Q: A methionine sits in a loop of the target, a thioesterase family protein from Geomonas sp., on a surface of hydrophobic residues bordered by arginines. The binder is a nanobody, and both chains are numbered sequentially.

Target: LSVADMHNAGIIFPVVSIHINYRAPARLDDLLEVETTIVEVRNSAFVAGQRVIRKEDGKLLVEAKVTLACVGEGMKARRLPPELKDLLTSELPTTW

Starting nanobody: QVQLQESGGGLVQAGGSLRLSCAVSGSFSRIIIMDWYRQAPGKQRELVASLFSLGYTIYADSVKGRFTITRDNAKNTVYLQMNSLKPEDTAVYYCHALDYDESEDDDIYDYWGQGTQVTVSS

A model of the two together, with the target as the first chain:
């Protein structure tokens, strides 16, 4: 499942909220990697965890939780498509 | 429940300007999108401008460069500044909002104002 697949279905994900922790500063010319994980899946939204990591030494620079709402074509309210909800749920950590 | 109250419509000559206001009141959780739509007689309602909670904006091609959507967070009010008005802009303008309810239901609800008439004479 990809961003292109969701875009082709006319679905957009406006941000509801962001919670950010700044752990360390980036340096000029650092090469950065963004890692995204799924933290929580709701009826009409999900929460992604995002981490910005310096590739050179693996240092965590920024971590965030972003809540994204599912909005359909024409700015219409909608719930997560069942197929997407199942996929996101399968990406949740299996700590339980 | 959310209530949307538009104001600022009226009659104006082509080339003129108007500013529409949409005041948001009532009980809401997290409004994620505020929009302006318009509907001319015999036509379908069309999106004019959108303002996302983090400030991103979208405009219909027909109004880009002439209309500006803004928000006053202290007043819970969204504005549509309409410049260089054309007769083709004549329509009823509607305020629309999407509210994300972070309660147990975790659903998105949409709300509409009653509309305000804008008439542009040549």
């Amino acid at each position: 499942l990809s961003v292109a697949d969701m875009h082709n279905a006319g679905i957009i994900f406006p941000v509801v909220s962001i919670h950010i922790n700044y752990r360390a500063p980036a340096r000029l010319d650092d090469l950065l990697e963004v890692e995204t994980t799924i933290v929580e899946v709701r009826n009409s939204a999900f929460v992604a965890g995002q981490r910005v990591i310096r590739k050179e030494d693996g240092k965590l620079l920024v971590e965030a939780k972003v809540t994204l709402a599912c909005v359909g074509e024409g700015m219409k309210a909608r719930r997560l498509p069942p197929e997407l909800k199942d996929l996101l749920t399968s990406e949740l950590p299996t700590t339980w | 429940q959310v209530q949307l109250q538009e104001s600022g419509g009226g009659l104006v000559q082509a080339g003129g300007s108007l500013r529409l206001s949409c005041a948001v009141s009532g009980s809401f959780s997290r409004i994620i999108i505020m929009d302006w739509y318009r509907q001319a007689p015999g036509k379908q309602r069309e999106l004019v401008a959108s303002l996302f909670s983090l400030g991103y904006t979208i405009y219909a091609d027909s109004v880009k460069g002439r209309f500006t959507i803004t928000r006053d967070n202290a007043k819970n009010t969204v504005y549509l500044q309409m410049n260089s008005l054309k007769p083709e802009d004549t329509a009823v303008y509607y305020c629309h909002a999407l509210d994300y309810d972070e309660s147990e239901d975790d659903d998105i609800y949409d709300y509409w104002g009653q509309g305000t008439q804008v008439t542009v004479s040549s």

How do they meet?

A: Every structure and binding effect here is computed, with nothing measured. The nanobody's CDR1 lies against the target's Pro14, Val16 and Val71. CDR2 covers target residues Ile12, Pro14, Val15 and that methionine, Met75, while CDR3 reaches Arg42, Ser44, Ala77 and Arg79. Swaps are always in the nanobody, and each variant is built on and compared with the incumbent, the best design so far.

Q: What about Arg30 to Asn, Asp107 to Glu and Ile108 to Val? Arg30 packs on the target's Val16 and hydrogen-bonds to its backbone, Asp107 bonds to Ser44 and Arg79, and Ile108 rests on Ser44 and Ala77.

A: The modelled interface improves, and this variant becomes the incumbent. Asn30 keeps only the packing, and Val108 only Ala77. Glu107 retains both bonds and also lies against Arg79, so its extra reach may help, though the swaps cannot be credited separately.

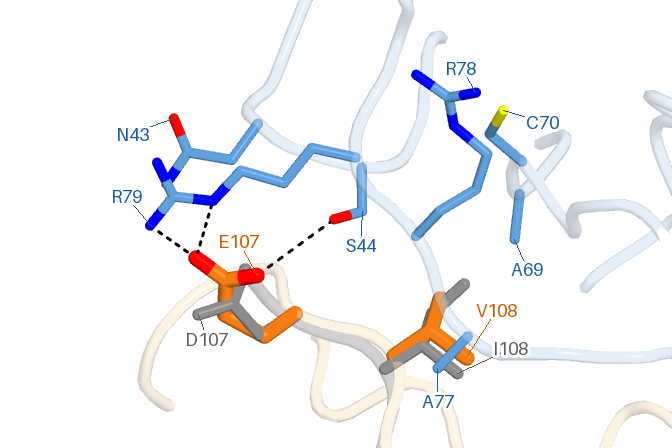
Ile108 to Val and Asp107 to Glu near Ser44, Ala77 and Arg79, with old side chains gray, new ones orange and target residues blue. The close-ups each come from a single predicted structure, whose polar contacts are dashed; a bond that most other predictions lack is treated as absent in the text.

Q: And Asn30 to Ile, Ser53 to Arg, Ser103 to Gly and Val108 to Ile? Asn30 touches the target's Val16, Ser53 bonds to Val15's backbone, Val108 touches Ala77, and Ser103 has no stable partner.

A: The modelled interface improves again, and all these swaps carry forward. Ile30 and Arg53 pack on Val16, with Arg53 also bonding to its backbone. Ile108 regains Ser44, and Gly103 stays free. Fuller cover of the hydrophobic Val16 is a plausible contributor.

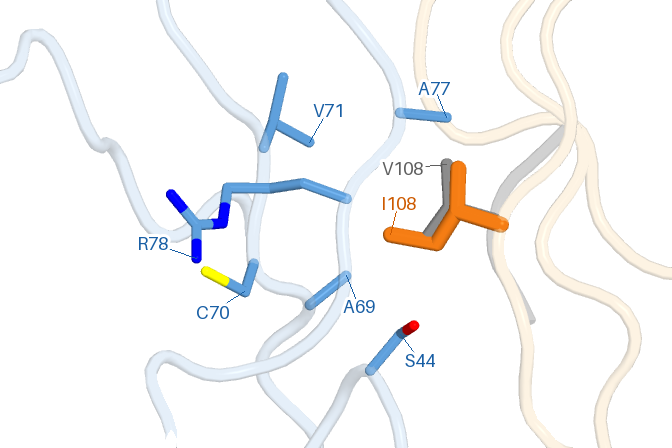
Val108 to Ile near the target's Ser44 and Ala77.

Q: Take Asp35 to Gly, Phe52 to Leu, Tyr100 to Asn and Ile108 to Tyr. On the target, Asp35 touches Met75, Phe52 covers Ile12, Pro14 and Met75, and Ile108 meets Ser44 and Ala77. Tyr100 packs on Val16 and Ala45 and hydrogen-bonds to Arg42.

A: The modelled interface deteriorates sharply, leaving no reliable pose. Losing the rings at 52 and 100 probably removes much hydrophobic contact.

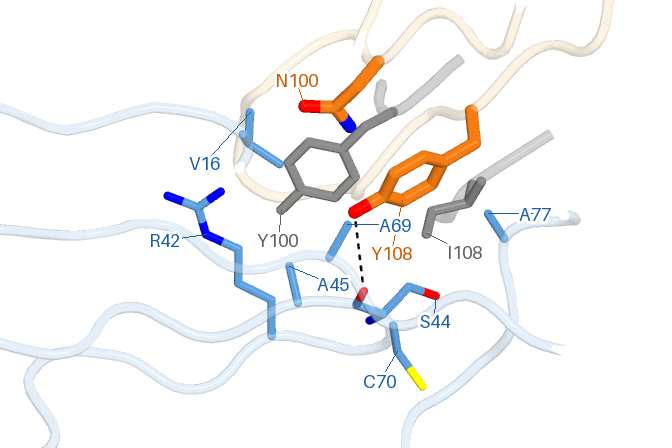
Ile108 to Tyr and Tyr100 to Asn near the target's Val16, Arg42 and Ala77.

Q: How about Ile30 to Val, Arg53 to Phe, Tyr100 to Glu and Glu102 to Asp? The first three touch the target's Val16, and Glu102 forms a salt bridge with Arg42.

A: A steep deterioration follows, and the nanobody cannot be placed with confidence. Glu100 could complement Arg42, but a carboxylate likely suits Val16 and Ala45 poorly.

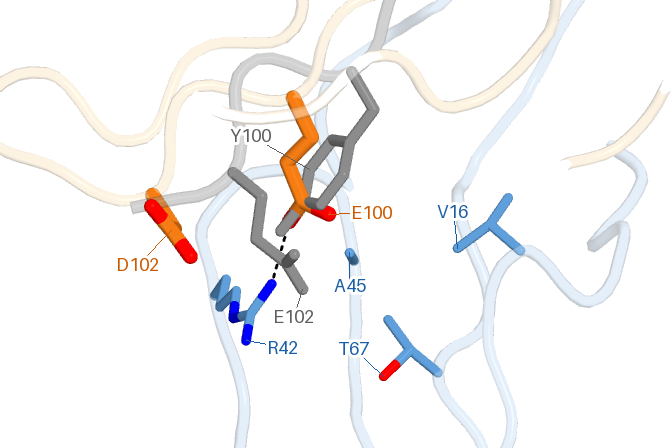
Tyr100 to Glu and Glu102 to Asp near the target's Val16 and Arg42.

Q: Consider Ser50 to Asp, Phe52 to Leu, Arg53 to Tyr and Glu107 to Asp. Ser50 grazes the target's Met75, Phe52 packs on it, Arg53 holds Val16, and Glu107 bonds to Asn43, Ser44 and Arg79.

A: The modelled interface deteriorates badly, with no dependable arrangement. A new charge and less hydrophobic cover beside Met75 may both be costly.

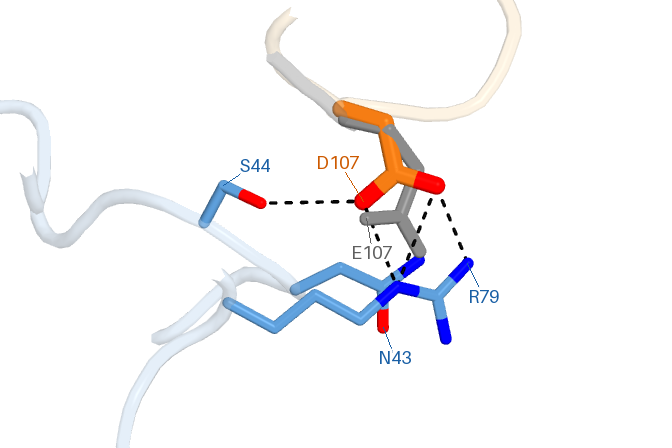
Glu107 to Asp near the target's Asn43, Ser44 and Arg79.

Q: What of Ile30 to Leu, Ser50 to Ile and Tyr100 to His? Ile30 lies on the target's Val16, Ser50 brushes Met75, and Tyr100 spans Val16, Ala45 and Arg42.

A: The modelled interface deteriorates greatly. Leu30 loses steady contact, and His100 only skims Arg42 and Ala45. Ile50 packs on Met75, but the nanobody's Asp35 and Phe52 lose that residue, suggesting the new contact displaces existing ones.

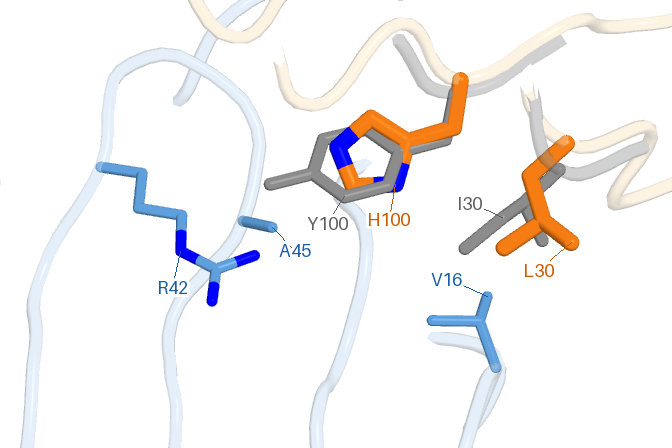
Tyr100 to His and Ile30 to Leu near the target's Val16, Arg42 and Ala45.

Q: Suppose Leu54 to Asp, Ile58 to Val and Ile108 to Tyr. Leu54 packs on the target's Val15 and Ile18, Ile58 grazes Met75, and Ile108 sits on Ser44 and Ala77.

A: The deterioration is large, and no convincing pose emerges. Tyrosine may crowd the space at 108, though the cause is not isolated.

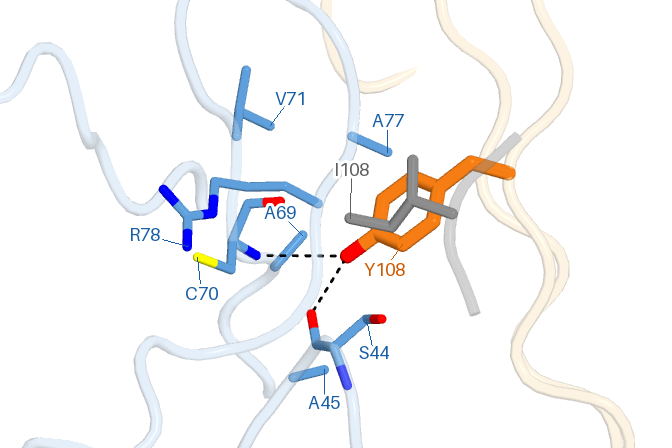
Ile108 to Tyr near the target's Ser44, Ala69 and Ala77.

Q: And Phe52 to Tyr, Arg53 to Tyr, Leu98 to Tyr and Tyr100 to Lys? Phe52 covers the target's Ile12, Pro14 and Met75, Leu98 meets Val71, Met75 and Ala77, and the others touch Val16.

A: The modelled interface deteriorates severely, and its geometry becomes uncertain. The tyrosines may overfill hydrophobic spaces, while Lys100 would bring positive charge toward the target's Arg42.

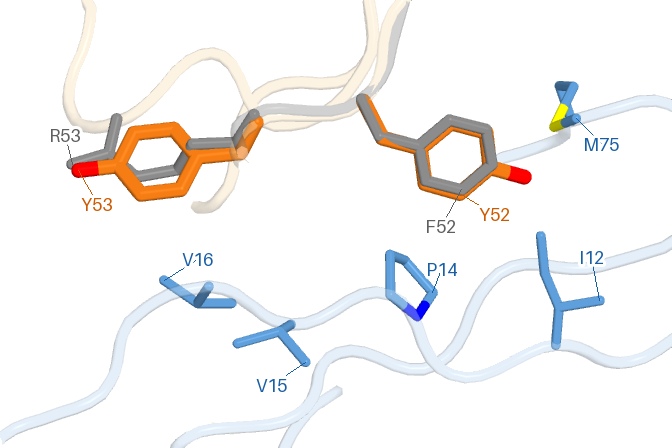
Phe52 to Tyr and Arg53 to Tyr near the target's Pro14, Val16 and Met75, with the variant overlaid on the earlier pose.

Q: What happens with Ile32 to Phe, Leu98 to Ala and Tyr100 to His? Ile32 and Tyr100 share the target's Val16, and Leu98 packs on Val71, Met75 and Ala77.

A: The modelled interface deteriorates heavily, without a trustworthy pose. Alanine probably leaves a gap where leucine sits, and phenylalanine may be too bulky beside Val16.

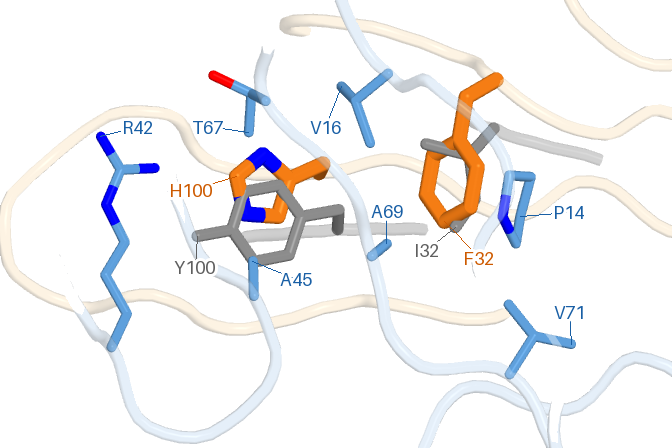
Ile32 to Phe and Tyr100 to His near the target's Pro14, Val16 and Arg42.

Q: Take Phe52 to Asn, Arg53 to Phe and Asp105 to His. Phe52 lies on the target's Ile12, Pro14 and Met75, Arg53 bonds to Val16, and Asp105's backbone bonds to Asn43.

A: There is a major deterioration, with no settled placement. Polar Asn52 seems ill suited to that hydrophobic patch, and a phenylalanine side chain cannot replace Arg53's hydrogen bond.

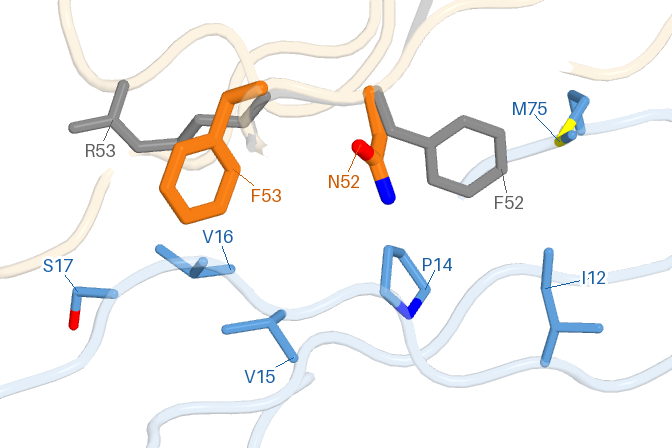
Arg53 to Phe and Phe52 to Asn near the target's Pro14, Val16 and Met75.

Q: What about Phe28 to Arg, where the phenylalanine has no lasting target contact?

A: The modelled interface is essentially unchanged, so the incumbent stays. Arg28 finds no partner either, which likely explains the tolerance.

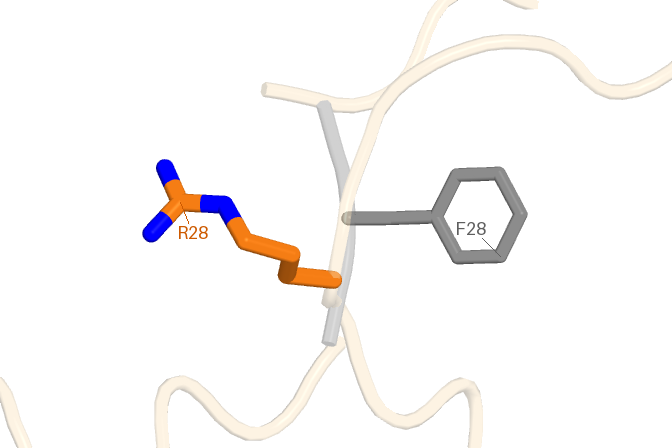
Phe28 to Arg, with the old binder overlaid on the new pose and no target residue near enough to draw.

Q: Consider Ile32 to Val, Asp105 to Glu, Asp106 to Ser and Asp110 to Arg. On the target, Ile32 touches Val16, Asp105 bonds to Asn43, Asp106 meets Arg42 and Ser44, and Asp110 bonds to Ala77's backbone.

A: The modelled interface deteriorates drastically, and no pose is credible. Making CDR3 less acidic may weaken its fit to this arginine-rich edge.

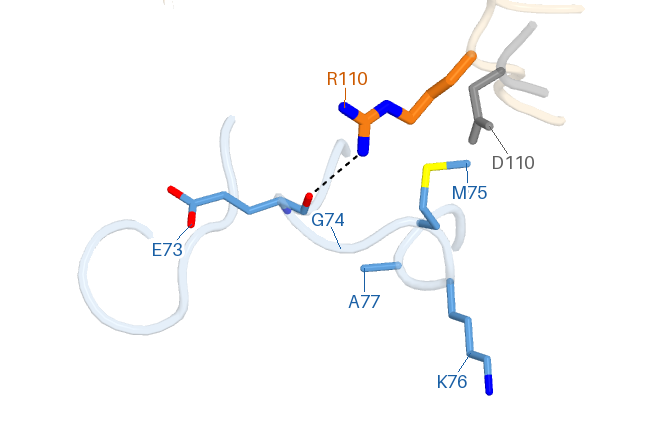
Asp110 to Arg near the target's Met75, Lys76 and Ala77.

Q: And Leu54 to Asp alone, replacing the leucine on the target's Val15 and Ile18?

A: The modelled interface holds about level, and the swap is not kept. Asp54 merely brushes Val15, so the leucine's packing appears dispensable. The earlier deterioration with Asp54 therefore points to Val58, Tyr108 or the combination.

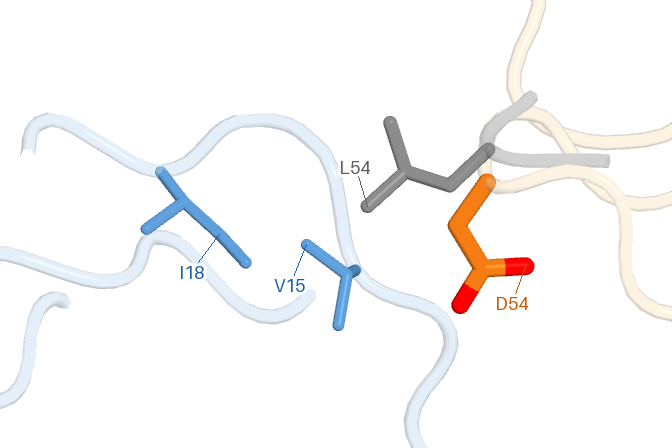
Leu54 to Asp near the target's Val15 and Ile18.

Q: How about Leu54 to Gly, Ile58 to Arg, Glu102 to Asp and Glu107 to Ala? Leu54 touches the target's Val15 and Ile18, Ile58 skims Met75, and the glutamates pair with Arg42 and Arg79, respectively.

A: The modelled interface deteriorates markedly. Gly54 loses contact, while Arg58, Asp102 and Ala107 only graze Ile12, Arg42 and Ser44, respectively. Both salt bridges vanish, a likely cost, and the nanobody also loosens around the target's Gly74 and Met75.

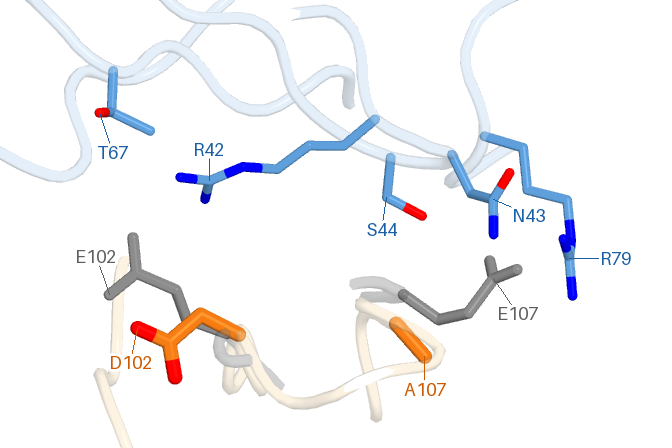
Glu107 to Ala and Glu102 to Asp near the target's Arg42, Ser44 and Arg79.

Q: What of Leu54 to Val, again beside the target's Val15 and Ile18?

A: Little changes in the modelled interface, and the incumbent remains. Val54 keeps Val15 but gives up Ile18, further suggesting that this position is permissive.

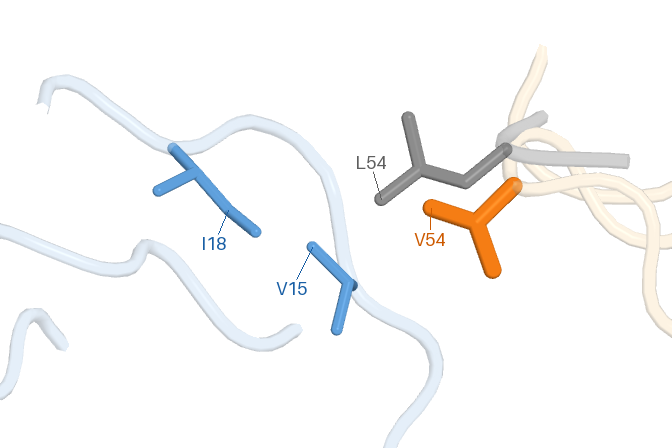
Leu54 to Val near the target's Val15 and Ile18.

Q: Suppose Phe52 to Leu, Tyr100 to Met and Glu107 to Asp. Phe52 covers the target's Ile12, Pro14 and Met75, Tyr100 meets Val16, Ala45 and Arg42, and Glu107 pairs with Arg79.

A: Although the swaps look mild, the modelled interface deteriorates sharply and has no reliable pose. Hydrophobicity alone may not replace the rings' shape or the tyrosine's hydroxyl.

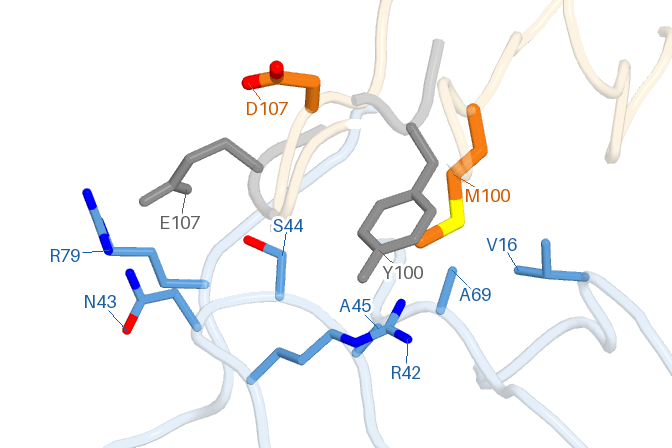
Tyr100 to Met and Glu107 to Asp near the target's Val16, Arg42 and Arg79.

Q: And Tyr109 to Phe, where the tyrosine just brushes the target's Ala77?

A: The modelled interface improves, making this the incumbent. Phe109 still only brushes Ala77, so its own contacts do not explain the gain. The nanobody's Asp106 gains bonds to the backbone of the target's Asn43 and Ser44, while some other CDR3 hydrogen bonds disappear. Removing the hydroxyl may let the loop settle differently.

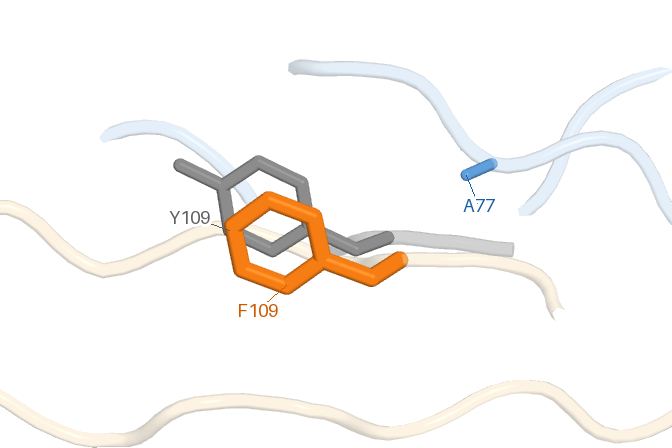
Tyr109 to Phe near the target's Ala77.

Q: What about Ile33 to Phe, Leu54 to Tyr and Ile108 to Phe? On the target, Ile33 touches Pro14, Leu54 meets Val15 and Ile18, and Ile108 meets Ser44 and Ala77.

A: The modelled interface deteriorates. Phe33 shifts to Val71 and Met75, Tyr54 adds Ser17 and a bond to Ile18's backbone, and Phe108 adds Ala69. However, the nanobody's Leu98 loses Val71 and Ala77, and Arg53 stops packing on Val16. The rings may prop apart existing contacts.

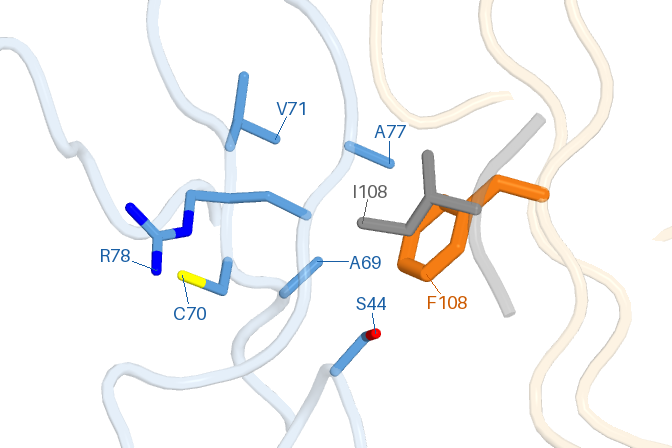
Ile108 to Phe near the target's Ser44, Ala69 and Ala77.

Q: Which design is best overall?

A: The Tyr109 to Phe variant, which also carries Ile30, Arg53, Gly103 and Glu107. Its modelled interface is greatly improved over the start, though predicted with only moderate confidence.

Final nanobody: QVQLQESGGGLVQAGGSLRLSCAVSGSFSIIIIMDWYRQAPGKQRELVASLFRLGYTIYADSVKGRFTITRDNAKNTVYLQMNSLKPEDTAVYYCHALDYDEGEDDEIFDYWGQGTQVTVSS

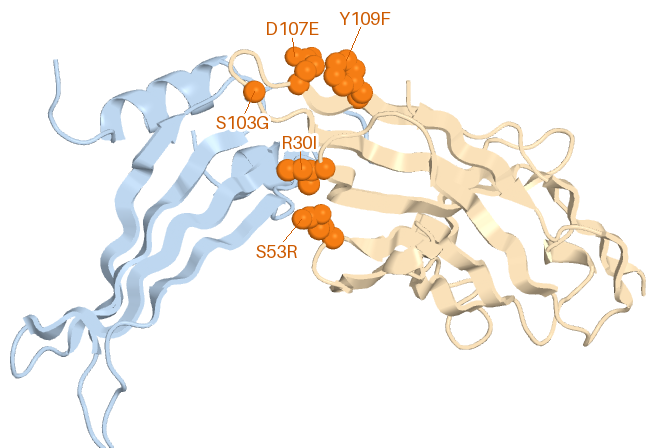
The final complex, with the target pale blue, the nanobody pale orange and side chains differing from the start as orange spheres.

Q: What does this target want from a binder?

A: The predictions favor hydrophobic cover with an acidic edge. Nanobody residues Ile30, Ile32 and Arg53 gather on the target's Val16, with Arg53 also bonding to its backbone. Phe52 supplies a ring for Ile12, Pro14 and Met75, and Tyr100 combines packing with a hydrogen bond to Arg42. Aliphatic side chains at 33, 98 and 108 suit the target's Pro14, Val71 and Ala77. Glutamates at 102 and 107 reach Arg42 and Arg79, while Asp106 grips the backbone from Asn43 to Ala45. Phenylalanine is preferred to tyrosine at 109, and positions 28 and 54 tolerate the single swaps tried.

The predictions disfavor replacing Phe52 or Tyr100, stripping acids from CDR3, and putting rings at 53, 98 or 108, although those warnings all rest on combined swaps.